# Substitutions in a minibinder against a Vibrio DUF3293 protein

Target, a DUF3293 domain-containing protein from Vibrio, or possibly one domain of it: MEISDELWRAYSDPYFRFEREVDYQRFAIVTAWNPASVWLSKLDNDKRNQHLAKEISHTCYCHVQVGNKDFSWIESSFAIPISPKQAIFIGRKYGQNTIYYIEGDQLFLLSCLAKQNRLSLGNWRRRCR

Starting minibinder, 82 residues: SEELADKHNLTDSQRQALRRLIDALQAARTPEEVAAAMRRFGREVPSPPAQRVAHDVLRRARSGEIGLTERFIEAMANFLRY

Backbone model:
């Protein structure tokens, strides 16, 4: 159960488009799109995100698009002020290989798989578009 | 095609999946068959390269570089995001 080098490289260079300004000090970016990195239609992915949105409806969240530099691939995601442990639980529930976590200015890529990896990606605001 | 596979650094198996996708899109007789071909491609190629390549296929179909009817171009676009 390992994330391929190709997938890890793709997830290690994220860019973000937030729907609105967020002022959370600690938050996760999670999605229900493309479980196990299997590309689904927008309709199927949006249905999955509707389920996730209902699950997190008891807390604040912000919509965010995560993608590569030119956004030639994207995943519609949620920025949620929850703990890293809760974020990994949600990621696993929705079949995700990874989630992002922000603590202060630092962005981390966290593995949701059994062997947990953590990678610091520097300042998250430099990746906002 | 081979140029698309090279541009997106596809593996040999992903290159074969792309050939199957293009063949299925050109053989499709309904928008539903287009969607099925796209779904199969999504099972064969991980989502980051699958999405990138599929957007490039759509762009080339719109420019006429890949011969698809307007109905099927619209079906691809609906599958992708908009």
């Amino acid at each position: 159960m390992e994330i391929s080098d190709e997938l890890w490289r793709a997830y290690s260079d994220p860019y973000f488009r937030f729907e609105r300004e967020v002022d959370y000090q600690r938050f996760a970016i999670v999605t229900a799109w493309n479980p196990a990195s299997v590309w689904l239609s927008k309709l199927d992915n949006d249905k999955r995100n509707q389920h996730l949105a209902k699950e997190i409806s008891h807390t604040c969240y912000c919509h965010v698009q995560v993608g590569n530099k030119d956004f030639s691939w994207i995943e519609s995601s949620f920025a949620i002020p929850i703990s890293p442990k809760q974020a990994i639980f949600i990621g696993r529930k929705y079949g995700q290989n990874t989630i992002y976590y922000i603590e202060g200015d630092q962005l981390f890529l966290l593995s949701c798989l059994a062997k947990q990896n953590r990678l610091s990606l520097g300042n998250w605001r430099r990746r906002c578009r | 095609s081979e140029e698309l596979a090279d541009k997106h650094n596809l593996t040999d198996s992903q290159r074969q999946a792309l050939r199957r996708l293009i063949d299925a899109l050109q053989a499709a007789r309904t928008p539903e068959e287009v969607a099925a071909a796209m779904r199969r491609f999504g099972r064969e190629v991980p989502s980051p390269p699958a999405q990138r390549v599929a957007h490039d296929v759509l762009r080339r179909a719109r420019s006429g570089e890949i011969g698809l009817t307007e109905r099927f171009i619209e079906a691809m676009a609906n599958f992708l995001r908009y």

The site comprises a target helix bearing E6, L7 and A10, a loop around W39, and the segment from S72 to I74. In the starting design, binder helices 3, 4 and 5 surround target W39, and helix 4 also reaches the other two patches. All structures and outcomes here are computational predictions, and none is an experimental measurement. Each mutant is compared with its parent, the best design up to that point.

## Helix 4 across the site

The predicted effect of H55N is positive. Binder H55, in helix 4, only grazes target S72, whereas asparagine forms a hydrogen bond to its backbone. Binder R52 meanwhile loses contact with target W73. The compact amide may fit beside this loop better than a histidine ring, and N55 is carried forward.

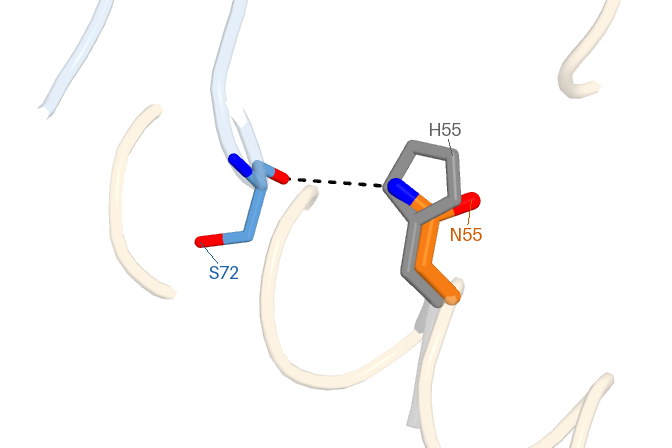
H55N beside target S72, with the old side chain in gray, the new one in orange and the target in blue. In every panel, a dashed line is a polar contact in that particular model; only those that persist from model to model count as bonds in the text.

The double mutant P48M/P49R ranks worse and is set aside. Methionine keeps the proline's contacts with target L7, A10 and W73 and adds Y11, while arginine makes a salt bridge to target E6, which P49 hardly reaches. Despite further gains elsewhere, binder Q14 and N55 lose their hydrogen bonds to the target, and binder P46 leaves target L7. Replacing two rigid prolines may shift the start of helix 4, but the cost cannot be assigned to either substitution.

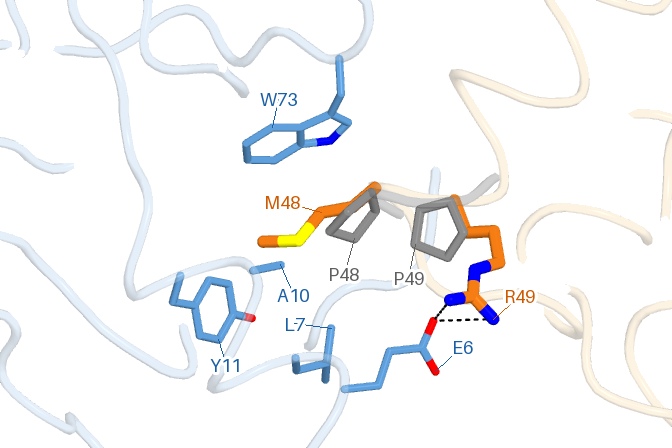
P48M and P49R with target E6, L7, A10, Y11 and W73.

N55R is expected to hurt, so asparagine stays. Arginine makes the same hydrogen bond to the backbone of target S72, and binder R52 regains target W73. The contacts do not explain the decline, although a long, flexible side chain may cost more to hold in place.

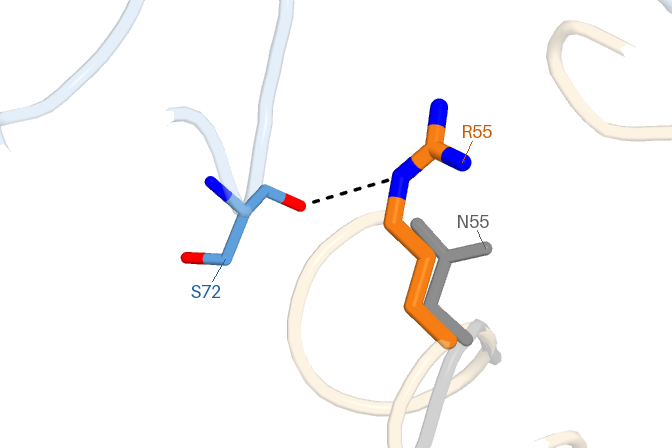
N55R next to target S72.

S47G has a strongly negative predicted effect. In the parent, S47 begins helix 4, lies against target N34, S37 and W39, and shares a backbone hydrogen bond with S37. The mutant cannot be placed reliably on the target. Glycine could in principle make that bond, so the likelier causes are lost side-chain packing and a looser backbone.

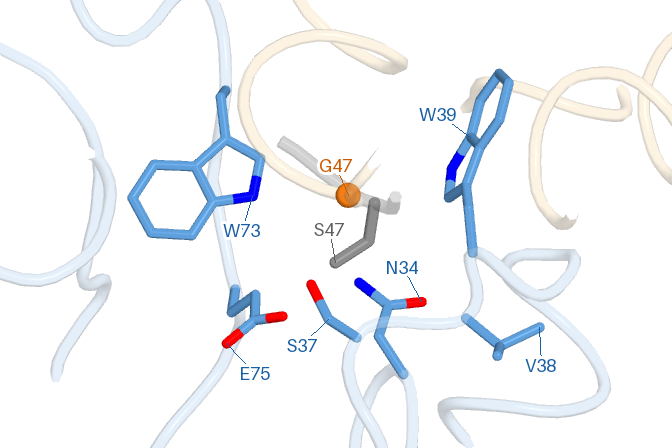
S47G among target N34, S37, W39 and their neighbors.

With P48Y, the design ranks worse. Tyrosine keeps target A10 and W73 and reaches N68, but gives up L7, and the hydrogen bond from binder Q14 to target E6 disappears. Both mutants with a larger residue at position 48 lose this bond, suggesting that compact proline seats the binder better against the target helix. P48 is retained.

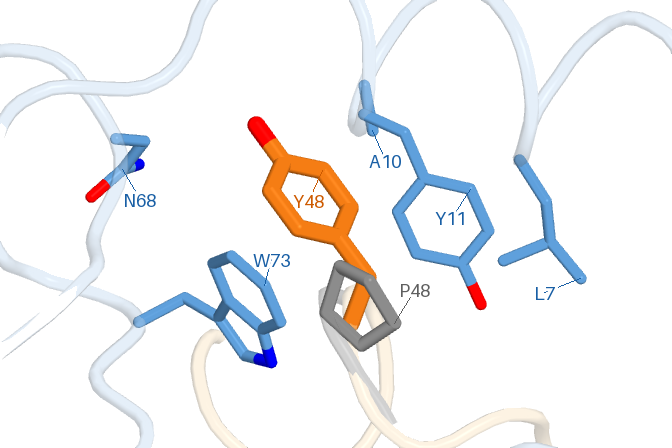
P48Y with target L7, A10, Y11, N68 and W73.

## The pocket around target W39

Together, G42Y and F79V rank far worse. Binder G42, in helix 3, normally shares a backbone hydrogen bond with target W39. Binder F79, in helix 5, covers target W39, L40 and S41 and bonds to target K42, again backbone to backbone. No dependable binding arrangement emerges for the mutant. Tyrosine may obstruct the close approach that glycine allows, and valine may cover too little of the loop, but this pair does not separate the two effects.

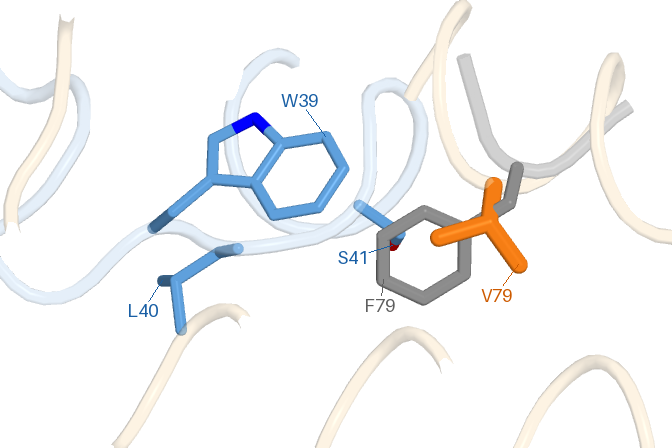
F79V overlaid on the parent's pose, with target W39, L40 and S41.

G42L combined with A50F is expected to hurt greatly. Binder A50 rests its methyl group on target W39 from helix 4, while G42 meets the backbone of the same residue. With both enlarged, the binder's position becomes uncertain. Crowding around the tryptophan is a plausible cause, arising from either substitution or both, and the parent is unchanged.

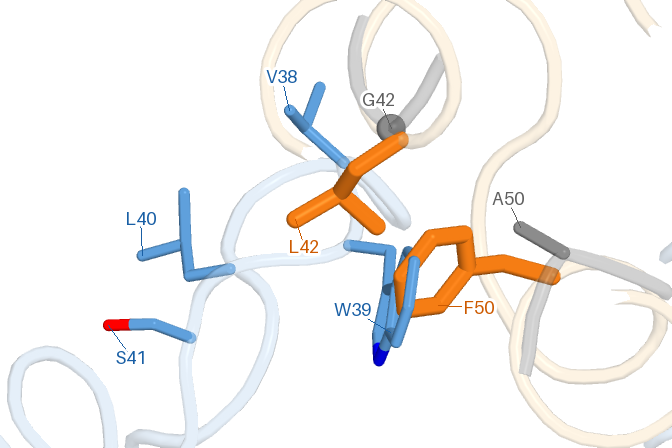
G42L and A50F overlaid on the parent's pose, with target V38, W39, L40 and S41.

For M38V, in binder helix 3, the predicted effect is negative. Valine still touches target W39, but binder F41 no longer does. Added contacts from binder P48 to target Y11 and from binder R52 to target W73 do not compensate. Methionine, which is kept, probably molds to the indole ring better than a short, branched side chain.

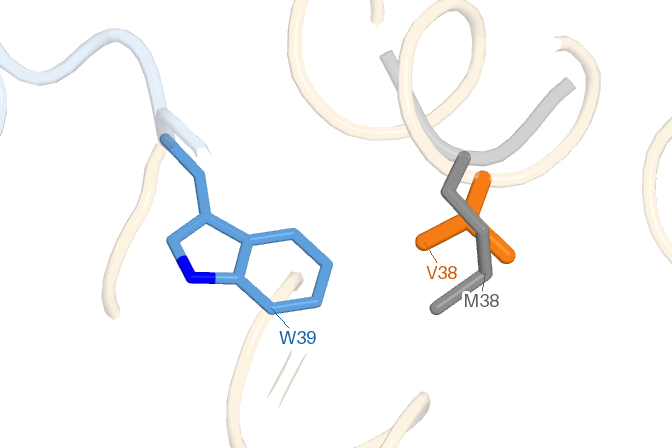
Binder M38V against target W39.

The F41K mutant ranks far below the parent and is dropped. Binder F41 lays an aromatic ring from helix 3 against target W39, and with lysine there the modelled complex is unreliable. A charge is probably poorly tolerated in this nonpolar cluster, and it may also disturb packing between the binder's own helices.

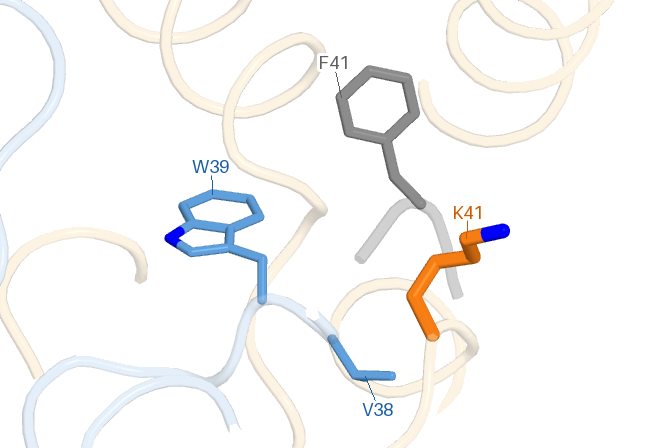
F41K overlaid on the parent's pose, near target V38 and W39.

## Helix 5 and the binder's tail

F79W is expected to help, and this mutant becomes the parent. Like phenylalanine, tryptophan lies across target W39, L40 and S41 and keeps the backbone hydrogen bond with target K42. Elsewhere, binder R52 regains target W73, while binder N55 loses its bond to target S72. The larger ring may cover the loop more fully, though its unchanged contact partners leave that an inference.

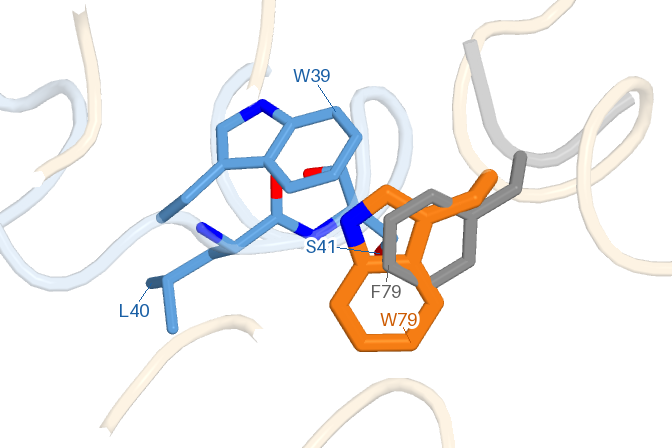
F79W with target W39, L40 and S41.

R81G ranks far better and is carried forward. Arginine in this loop after helix 5 sits against target K42, whereas glycine scarcely meets it, and the hydrogen bond from binder N55 to target S72 returns. Arginine and lysine are both positively charged, so removing their contact may relieve repulsion. Glycine may also let the tail adopt a more comfortable conformation.

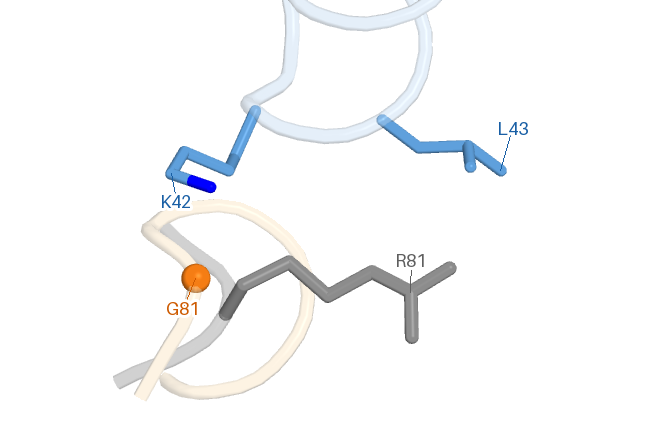
R81G near target K42 and L43.

## Helices 4 and 5 around the target loop

The predicted effect of A50Y is strongly negative. Alanine fits directly against target W39, while the tyrosine mutant has no well-defined placement on the target. Because this substitution is made alone, it shows that a large ring at position 50 is enough to disrupt the modelled interface, probably by taking space the tryptophan needs.

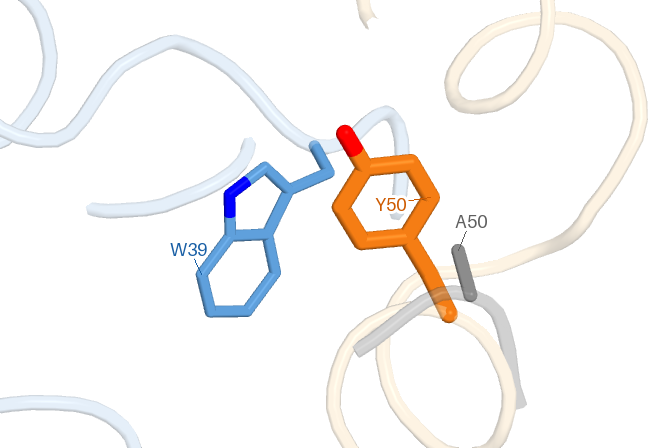
A50Y beside target W39.

Pairing P49I with L80M yields a mutant that ranks better, and both substitutions enter the parent. Isoleucine in helix 4 packs against target E6, which proline only brushes, and methionine in helix 5 takes over leucine's contact with target W39. Binder P48 gains target Y11, while binder F41 and R52 lose target W39 and W73, respectively. The gain could reflect fuller packing on the target helix, a more adaptable side chain at the tryptophan, or both.

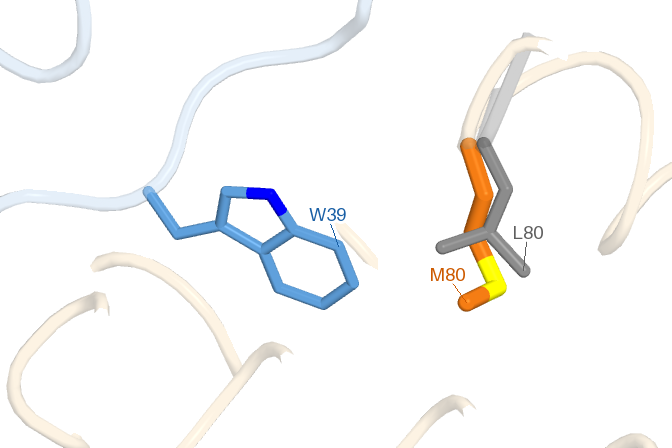
L80M against target W39.

A50I is expected to hurt severely, so alanine remains. Isoleucine still contacts target W39, binder M76 now does too, and binder R52 recovers target W73. These contacts alone do not account for the drop. Taken with the phenylalanine and tyrosine mutants, however, the result suggests that position 50 has little room beyond a methyl group.

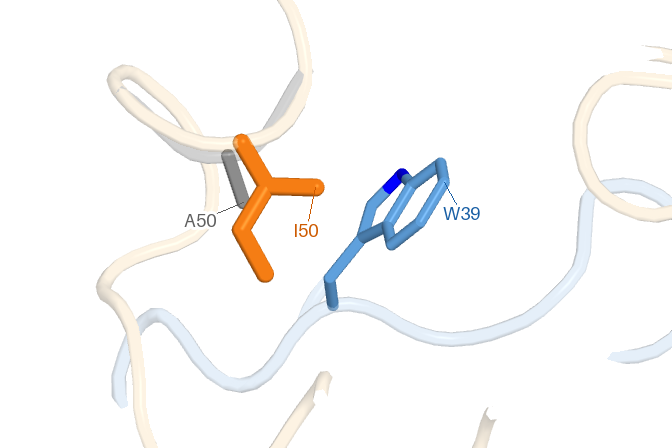
A50I next to target W39.

S47F together with G81Q has a negative predicted effect, and neither is kept. Phenylalanine preserves the serine's contacts, including the backbone bond to target S37, and extends to target W73 and E75. Glutamine, like glycine, makes only marginal contact with target K42. No lost contact explains the result. The ring may fit awkwardly, or the tail may benefit from glycine's flexibility.

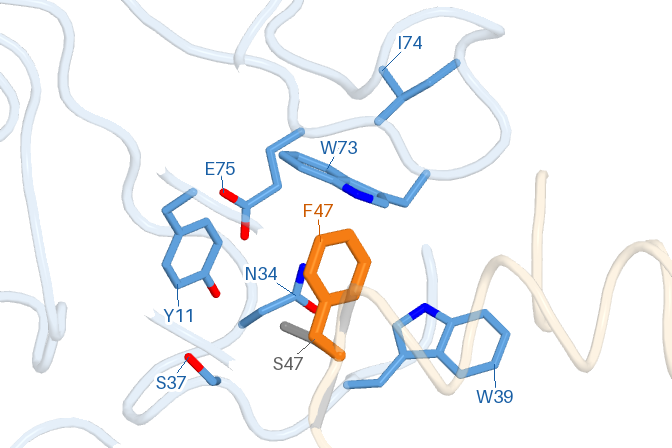
S47F among target N34, S37, W39, W73, E75 and their neighbors.

The W79V mutant ranks far worse. Valine holds on to target S41 and the backbone bond with target K42, but no longer reaches target W39 or L40. This supports the inference that position 79 needs a broad side chain spanning the loop. It also suggests that valine could have contributed to the earlier G42Y/F79V result.

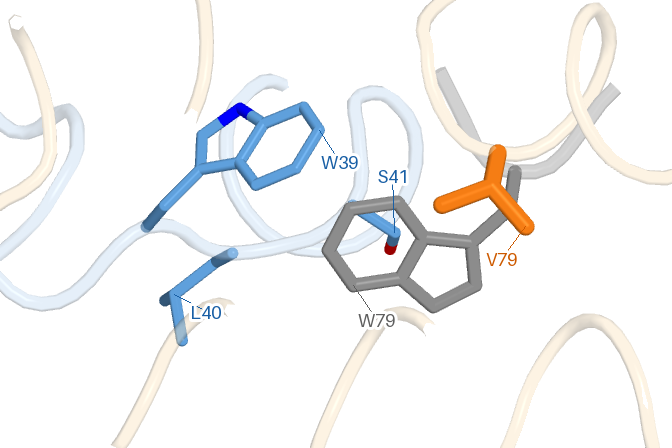
W79V with target W39, L40 and S41.

## The interface as a whole

The best design carries P49I, H55N, F79W, L80M and R81G. It ranks far better than the start, and its interface is predicted with confidence.

Its sequence: SEELADKHNLTDSQRQALRRLIDALQAARTPEEVAAAMRRFGREVPSPIAQRVANDVLRRARSGEIGLTERFIEAMANWMGY

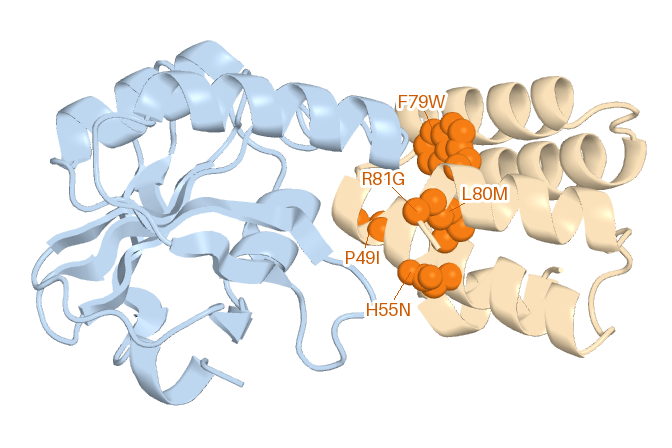
The final complex, with the target in pale blue, the binder in pale orange and the side chains that differ from the start as orange spheres.

The predictions favor a binder that encloses target W39 in a closely fitted, largely nonpolar pocket. On the binder, this means a large aromatic residue at 79, preferably tryptophan, methionine at 38 and alanine at 50, supported by Q51, A54 and M80. Phenylalanine is much preferred to lysine at binder position 41, even though its direct contact is absent from the final model. Binder G42, S47 and W79 secure the same target loop through backbone hydrogen bonds.

Around this pocket, the favored binder has proline at 48 against the target helix and W73, asparagine at 55 for the backbone of target S72, and glycine at 81 beside target K42. Binder I49 and M80 are supported only as a pair, and G42 is replaced only in double mutants. The predictions argue against bulk at 50 and probably at 42 and 48, valine at 38 or 79, glycine at 47, and positively charged side chains at 41, 55 or 81. Several mutants add contacts yet rank worse, so a side chain's fit to the available space appears to matter more than how much of the target it touches.